Reviewing a minibinder for a Streptomyces cyclic nucleotide-binding domain

The binder covers a patch of short strands and loops on a cyclic nucleotide-binding domain-containing protein from Streptomyces. The patch is largely polar, with histidines, arginines and threonines beside a loop containing a proline. All structures and binding changes here are computed, and none is measured in the lab.

Target sequence: MQTTTGTLSELTPDQRERVRALGREVHFDAGERIFEEGTRADRFWILHTGSATLAMHIPGHRDVAIDHVRHGELLGWSWMFPPYVWSLGAQADSPVRALEFDAQSVRVLCEEDKELGLAMTRSIAAVMGDRLQRSRSRLVDLFAPYAPQDRAAGAI

The starting design, a 91-residue minibinder and the first baseline: MEEITNKRRVFRVKRKNGNDKYLVVGAEIDEDGEIVDEYYEVYDPDDPDLKKIIKNLKLLEEEDMKETFEEAKEFFKDYLKDAVFEEVKPR

Here is the predicted structure of the unmutated complex.
């Protein structure tokens, strides 16, 4: 597990500073809903302290936890791409301290500085890829009891 | 290409009327030995990420940890109400 801010890993130190300068510190209480699935994605966060759960609503069921977000990690990526709508909900598990960013301000920065924009896009793609891989691993675990065993361990 | 080392201390958080939690107090340290970030997090006992942290634990010096630990207790005071903190030592 990466223990540093891998979310902005594709940015140079100078690019990272320019993005961080657009952030403001915010706090969430434990149990506080940070954003709702299906609402407009007009901001995002990088967590410093605490943890948050990303969850999906399944009709007829309680919300299903999809992933967790902790120190140095990006909370929310739907702001970057049309239709700019949250595909998951987010709730603080513990008290959270985070940097909050206005999505439009960051998109404008990415348009004005194409190299930074490319680095930001790559950073977000890496986050999406990691979360996709985590979800695929969970899916495989759910189906492992029903999957045909390939090369079942030789009994001997 | 700056290498960052994470040094941490881990505390078992025992609560009279709740499940145990774990508090992790950490610092990011650059190649020159300077602290460039400080953080604290709470984990459930069965969290796989906590297991990795404990397995690979690099101890934050007690002098460097002291202020951050007090900040963590204040920040989580209502969340970890009436808690007793017991440090988890590396093997």
């Amino acid at each position: 597990m990466q223990t540093t801010t891998g979310t902005l890993s594709e940015l140079t130190p100078d690019q990272r500073e320019r993005v961080r300068a657009l952030g403001r510190e915010v706090h969430f209480d434990a149990g506080e809903r940070i954003f709702e699935e299906g609402t407009r994605a007009d901001r995002f966060w990088i967590l410093h302290t605490g943890s948050a759960t990303l969850a999906m609503h399944i009709p007829g069921h309680r919300d299903v936890a999809i992933d967790h977000v902790r120190h140095g990690e990006l909370l929310g990526w739907s702001w970057m791409f049309p239709p700019y709508v949250w595909s998951l909900g987010a709730q603080a598990d513990s008290p959270v301290r985070a940097l909050e960013f206005d999505a439009q301000s960051v998109r404008v920065l990415c348009e004005e500085d194409k190299e930074l924009g490319l680095a930001m896009t790559r950073s977000i793609a890496a986050v999406m890829g990691d979360r996709l891989q985590r979800s695929r691993s969970r899916l495989v675990d759910l189906f492992a009891p029903y999957a045909p065993q390939d090369r079942a361990a030789g009994a001997i | 290409m700056e290498e960052i080392t994470n040094k941490r201390r881990v505390f078992r958080v025992k609560r009279k009327n709740g499940n145990d939690k774990y508090l992790v107090v950490g610092a990011e340290i650059d190649e020159d030995g300077e602290i460039v970030d400080e953080y604290y997090e709470v984990y459930d006992p069965d969290d796989p990420d906590l297991k990795k942290i404990i397995k690979n634990l690099k101890l934050l010096e007690e002098e460097d940890m002291k202020e951050t630990f007090e900040e963590a207790k204040e920040f989580f005071k209502d969340y970890l109400k009436d808690a007793v903190f017991e440090e988890v030592k590396p093997r």

The first mutant is E28R+F75H+F76Y. In the binder's second strand, Glu28 hydrogen-bonds to target His71. In its second helix, Phe75 lies against target Thr49, Pro95, Val96 and Arg97, and Phe76 against Pro95. Predicted affinity falls sharply relative to the baseline. The model finds no reliable docking, so any explanation is tentative, but arginine cannot accept a hydrogen bond as glutamate can.

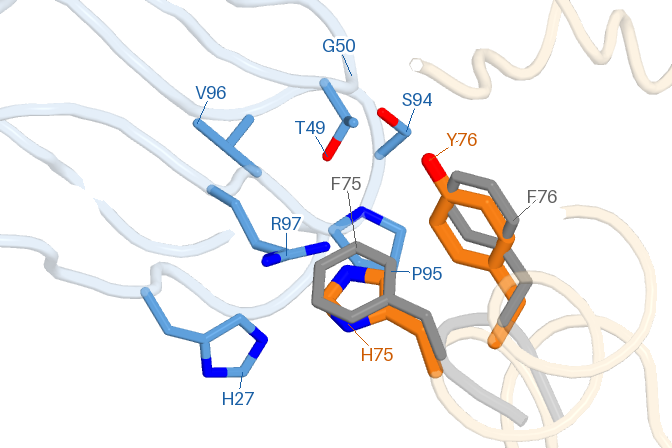
F75H and F76Y near target Thr49, Pro95 and Arg97, with old side chains gray, new ones orange and target residues blue. Dashes in these pictures mark polar contacts in a single prediction; the text counts only contacts that most of the models share.

In I4L+E41K+K52E, binder Ile4 only grazes target Thr4, and Lys52 has no lasting contact. Glu41, in the binder's third strand, rests on target His71 and hydrogen-bonds to its backbone. These mutations badly hurt predicted binding and leave the placement uncertain. Lysine at 41 probably forfeits that bond while bringing positive charge near target Arg70.

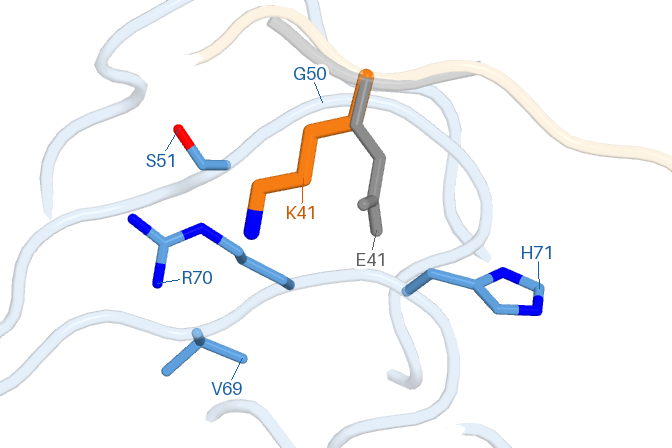
E41K laid onto the baseline pose, near target Arg70 and His71.

N6T+E41H+F76V replaces the binder's Asn6, which makes no steady contact, along with Glu41 at target His71 and Phe76 at target Pro95. In the model this looks like a far worse binder than the baseline. No dependable pose emerges. Histidine may be a poor substitute for the carboxylate, and valine may be too short to cover the proline.

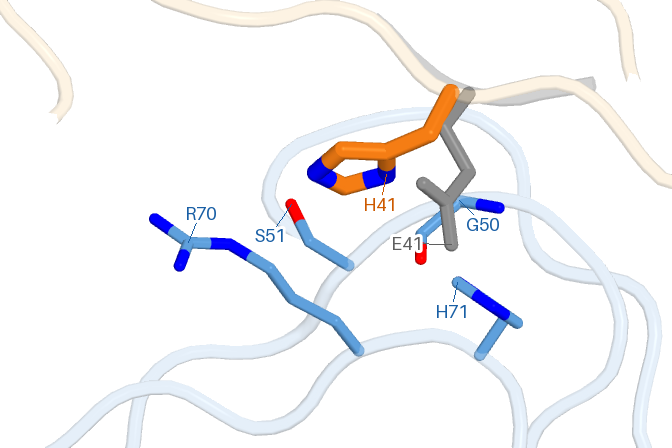
E41H beside target Ser51, Arg70 and His71.

M1G+D32N+E38T changes two binder loop residues without steady target contacts, plus Glu38, whose backbone hydrogen-bonds to target His48. Predicted affinity rises, and this mutant becomes the baseline. Thr38 keeps the backbone bond, while Gly1 and Asn32 remain uninvolved, so the contacts do not explain the gain. Threonine's preference for strands could help, as could shedding negative charge.

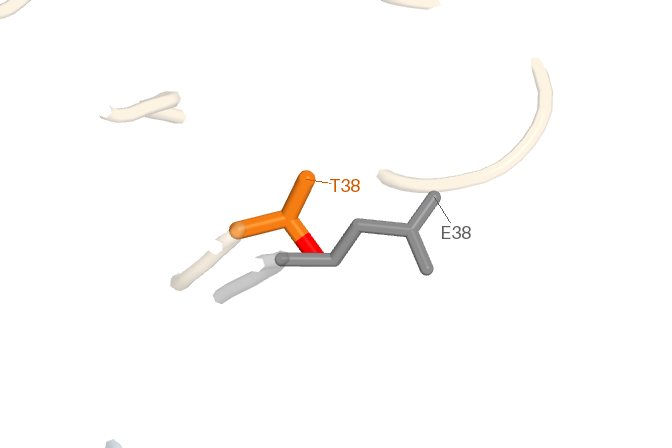
E38T, with no target residue close enough to be drawn.

Consider Y39N+E41F+V42P, all in the binder's third strand. Tyr39 leans on target His71, Glu41 now lies along Arg70 while bonding to the His71 backbone, and Val42 brushes Ser51. The combination does great harm to modelled binding. Asn39 still meets target His71, Phe41 contacts Thr49 and His71, and Pro42 touches Gly50. However, Glu41's hydrogen bond is gone, as are those from binder Glu28 to target His71 and between the backbones of binder Tyr40 and target Gly50. Proline, lacking an amide hydrogen, may disrupt the strand's pairing.

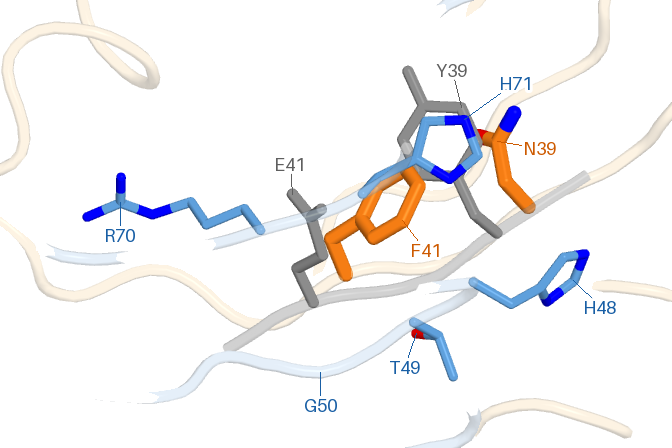
E41F and Y39N near target Thr49, Arg70 and His71.

E41Y+F75L+F76Q replaces Glu41 at target Arg70 and His71, Phe76 at target Pro95, and Phe75, whose patch in this baseline also includes target His27. The prediction is for a much poorer binder. It has no trustworthy placement, perhaps because the strand's carboxylate and the helix's ring against the proline disappear together.

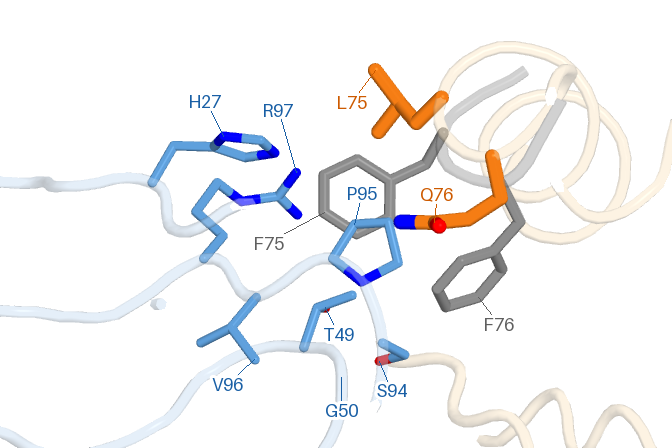
F75L and F76Q laid onto the baseline pose, near target Thr49, Pro95 and Arg97.

Y43Q+D47T+F75M alters two binder residues at target Arg70: Tyr43 lies against it and Asp47 forms a salt bridge with it. The mutant also replaces Phe75 on the patch around target Pro95. Computed affinity drops steeply. Gln43 still contacts Arg70, but Thr47 hardly reaches it, and Met75 retains only target Pro95 and Val96. An aromatic face and a negative charge both suit arginine, so losing them is a plausible cost.

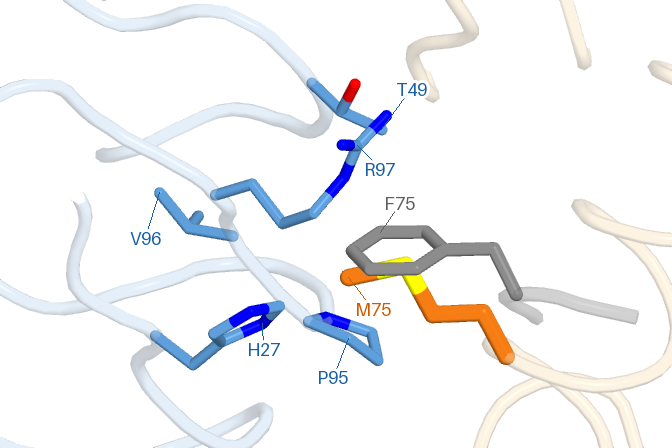
F75M near target Thr49, Pro95, Val96 and Arg97.

Next is Y39S+E41L+D47Y, which removes the binder's ring at target His71, its hydrogen bond to that residue's backbone, and Asp47's salt bridge to target Arg70. Predicted binding suffers greatly. The model cannot settle on a pose, possibly because two acids near the arginine become uncharged.

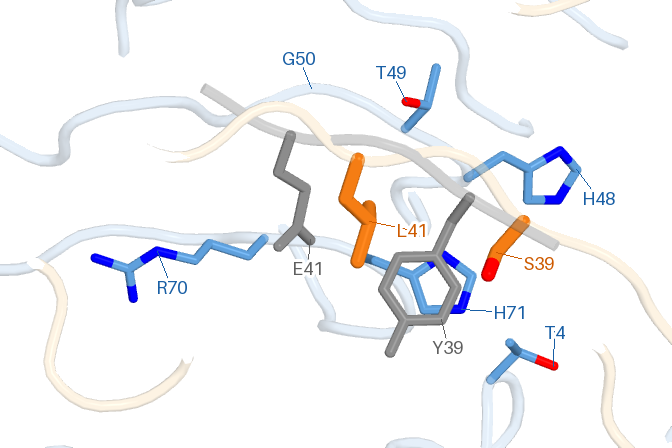
E41L and Y39S near target Thr49, Arg70 and His71.

E28R+Y39H+F75L changes Glu28 and Tyr39, both partners of target His71, and Phe75 beside target Pro95. This mutant is expected to bind far less well than the baseline. The binder shifts, leaving Arg28 only skimming target Thr4 and His71, and Leu75 touching just Pro95. His39 contacts target Thr49 and hydrogen-bonds to His71, and the backbone of binder Val42 bonds to target Ser51. These gains apparently cannot offset the lost hydrogen bonds from binder Asp37 and Thr38 to target His48, and from binder Tyr40 to target Arg97.

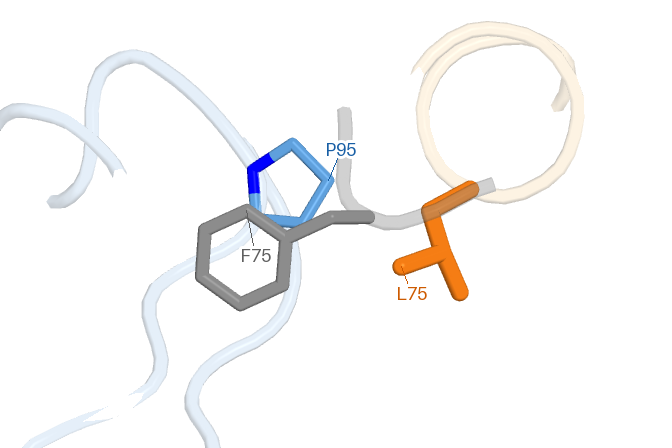
F75L beside target Pro95, with the old binder laid onto the new pose.

Y43D+F75M+Y79E takes away Tyr43 at target Arg70, Phe75 at the Pro95 patch, and Tyr79 in the binder's second helix. Tyr79 covers target Ala30, Ser94 and Pro95 and hydrogen-bonds to the Asp93 backbone. Predicted affinity falls a long way, and no credible docking results. Glutamate at 79 would replace a broad ring with negative charge near target Asp93, a likely mismatch.

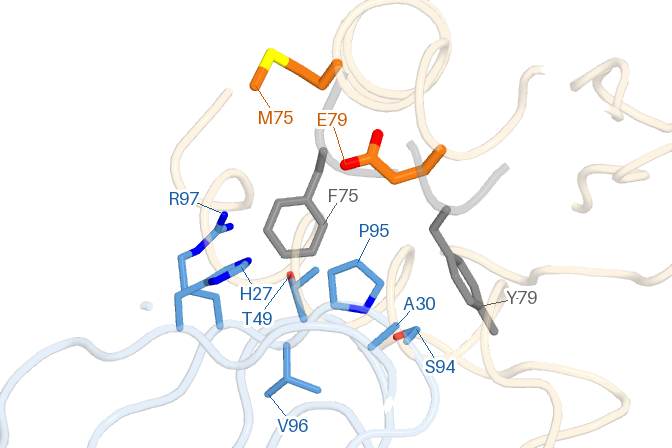
F75M and Y79E laid onto the baseline pose, near target Ala30, Ser94, Pro95 and Arg97.

R9H+F75Q+F85Y pairs two binder strand positions that have no steady contacts with Phe75, which spans target His27, Thr49, Pro95, Val96 and Arg97. These mutations help predicted binding, and all three enter the baseline. His9 and Tyr85 stay out of the interface, and Gln75 only brushes target Pro95 and Arg97. Elsewhere, the backbone of binder Val42 gains hydrogen bonds to target Ser51 and Arg70, and binder Glu71 forms a salt bridge with target Arg97. Binder Tyr40 loses its bond to Arg97, and binder Asp49 its bridge to Arg70. The strand may now sit better, though no single mutation can be credited. Phe75 is evidently dispensable in this setting, so the earlier losses involving it may owe more to the accompanying mutations.

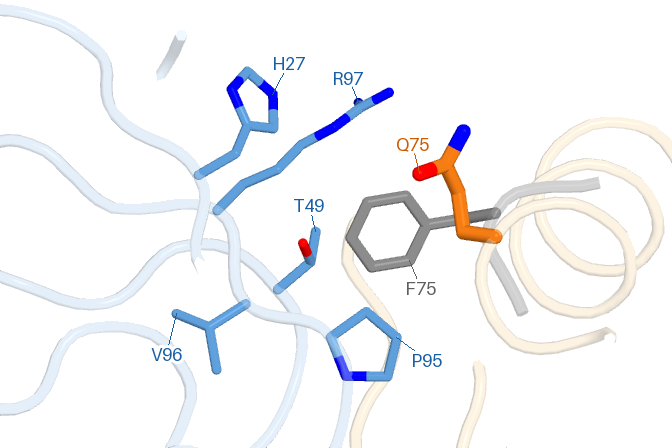
F75Q near target Thr49, Pro95 and Arg97.

In E28K+E71A+Y79K, binder Glu28 starts out hydrogen-bonded to target Thr5 and His71, Glu71 bridges to target Arg97, and Tyr79 covers target Ala30 and Asp93 through Pro95. The model sees a far weaker binder than the baseline. Its position is unresolved, plausibly because none of the replacements can reproduce the acid or ring it displaces.

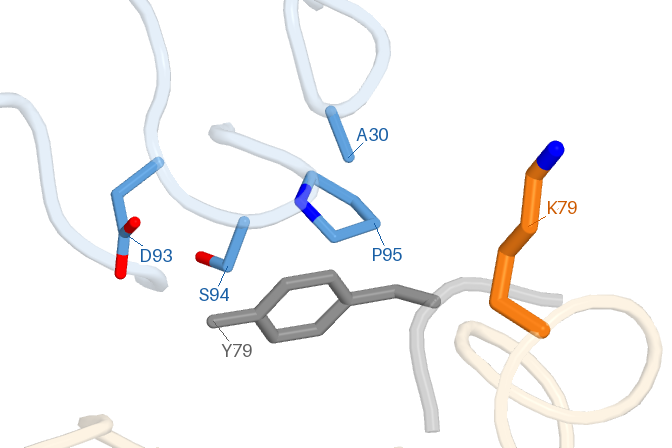
Y79K laid onto the baseline pose, near target Ala30, Asp93, Ser94 and Pro95.

K21R+Y39F+Y43F is chemically conservative. Binder Lys21 has no steady contact, while Tyr39 and Tyr43 rest on target His71 and Arg70, respectively. Computed affinity declines sharply. Both phenylalanines keep their partners and Arg21 stays uninvolved. Binder Asp49 regains its bridge to Arg70, but Val42 loses its backbone bond to that residue. The tyrosine hydroxyls may matter, although the contacts do little to explain so large a loss.

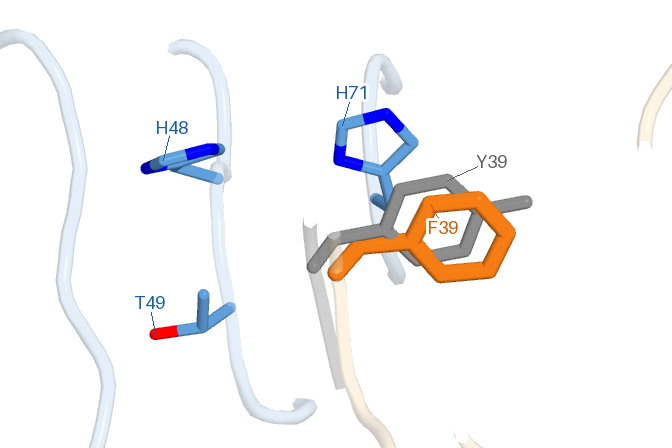
Y39F near target His48, Thr49 and His71.

Now take E41Q+V42Y+Y79H. Glu41 contacts target Arg70 and the His71 backbone, Val42 bonds through its backbone to target Ser51 and Arg70, and Tyr79 lies over target Ala30 and the Pro95 loop. Predicted binding is severely weakened. Gln41 touches Arg70 and His71 without the hydrogen bond. Tyr42 keeps the backbone bonds and reaches target Asp93 and Ser94, while His79 touches Ala30 and bonds to the Asp93 backbone but leaves Ser94 and Pro95. The missing carboxylate and reduced cover of the proline are both reasonable suspects.

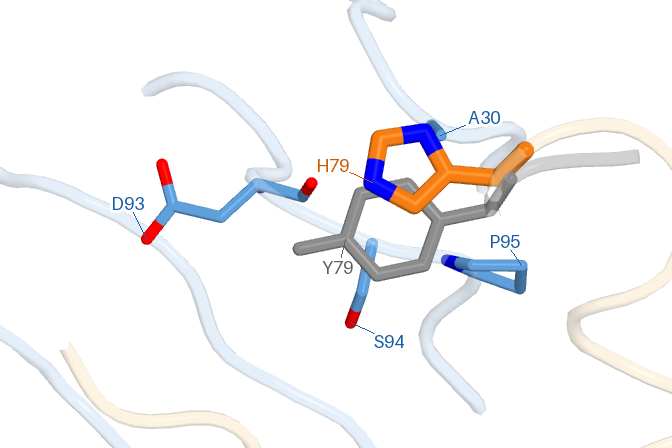
Y79H near target Ala30, Asp93, Ser94 and Pro95.

Y40F+E41V+F76M changes Tyr40, which lies on target Thr49 and pairs backbones with Gly50, Glu41 at target Arg70 and His71, and Phe76 on target Ser94 and Pro95. This looks like a worse binder than the baseline in the prediction, by a clear but smaller margin. Phe40 preserves both interactions, Val41 keeps only Arg70, and Met76 only Pro95. Binder Asp49 again bridges to target Arg70, but Val42's bond to Arg70, Glu71's bridge to Arg97 and Tyr79's contact with Asp93 are lost. The interface seems to loosen in several places.

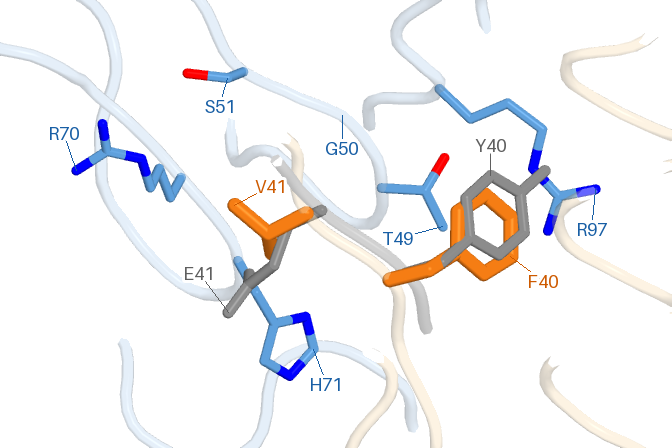
E41V and Y40F near target Thr49, Gly50, Arg70 and His71.

The best design carries M1G+R9H+D32N+E38T+F75Q+F85Y. It is predicted to bind far better than the start, with a confidently modelled interface.

Final sequence: GEEITNKRHVFRVKRKNGNDKYLVVGAEIDENGEIVDTYYEVYDPDDPDLKKIIKNLKLLEEEDMKETFEEAKEQFKDYLKDAVYEEVKPR

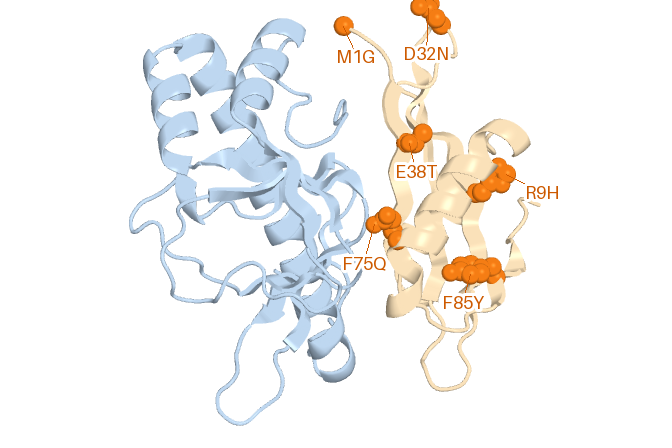
The whole final complex, with the target pale blue, the binder pale orange and side chains that differ from the start as orange spheres.

The predictions favor a binder strand, residues 37 to 43, whose backbone hydrogen-bonds to target His48, Gly50, Ser51 and Arg70, with Asp37 also bonding to His48 and an aromatic ring at 40 on Thr49. Around target Arg70 and His71 they favor acids and tyrosines: Glu28, Tyr39 and Glu41 at the histidine, and Tyr43 and Asp47 at the arginine. The helix is best served by Phe76 and Tyr79 over target Pro95 and by Glu71 opposite target Arg97, while position 75 can be polar and make little contact.

The predictions argue against positive charge at binder position 28, proline within the pairing strand, and replacing the rings at 39, 43, 76 or 79. Every mutant that replaces Glu41 also fares worse, even with glutamine. Because mutations always come in threes, these preferences are inferred from recurring patterns, and none is established for a residue alone.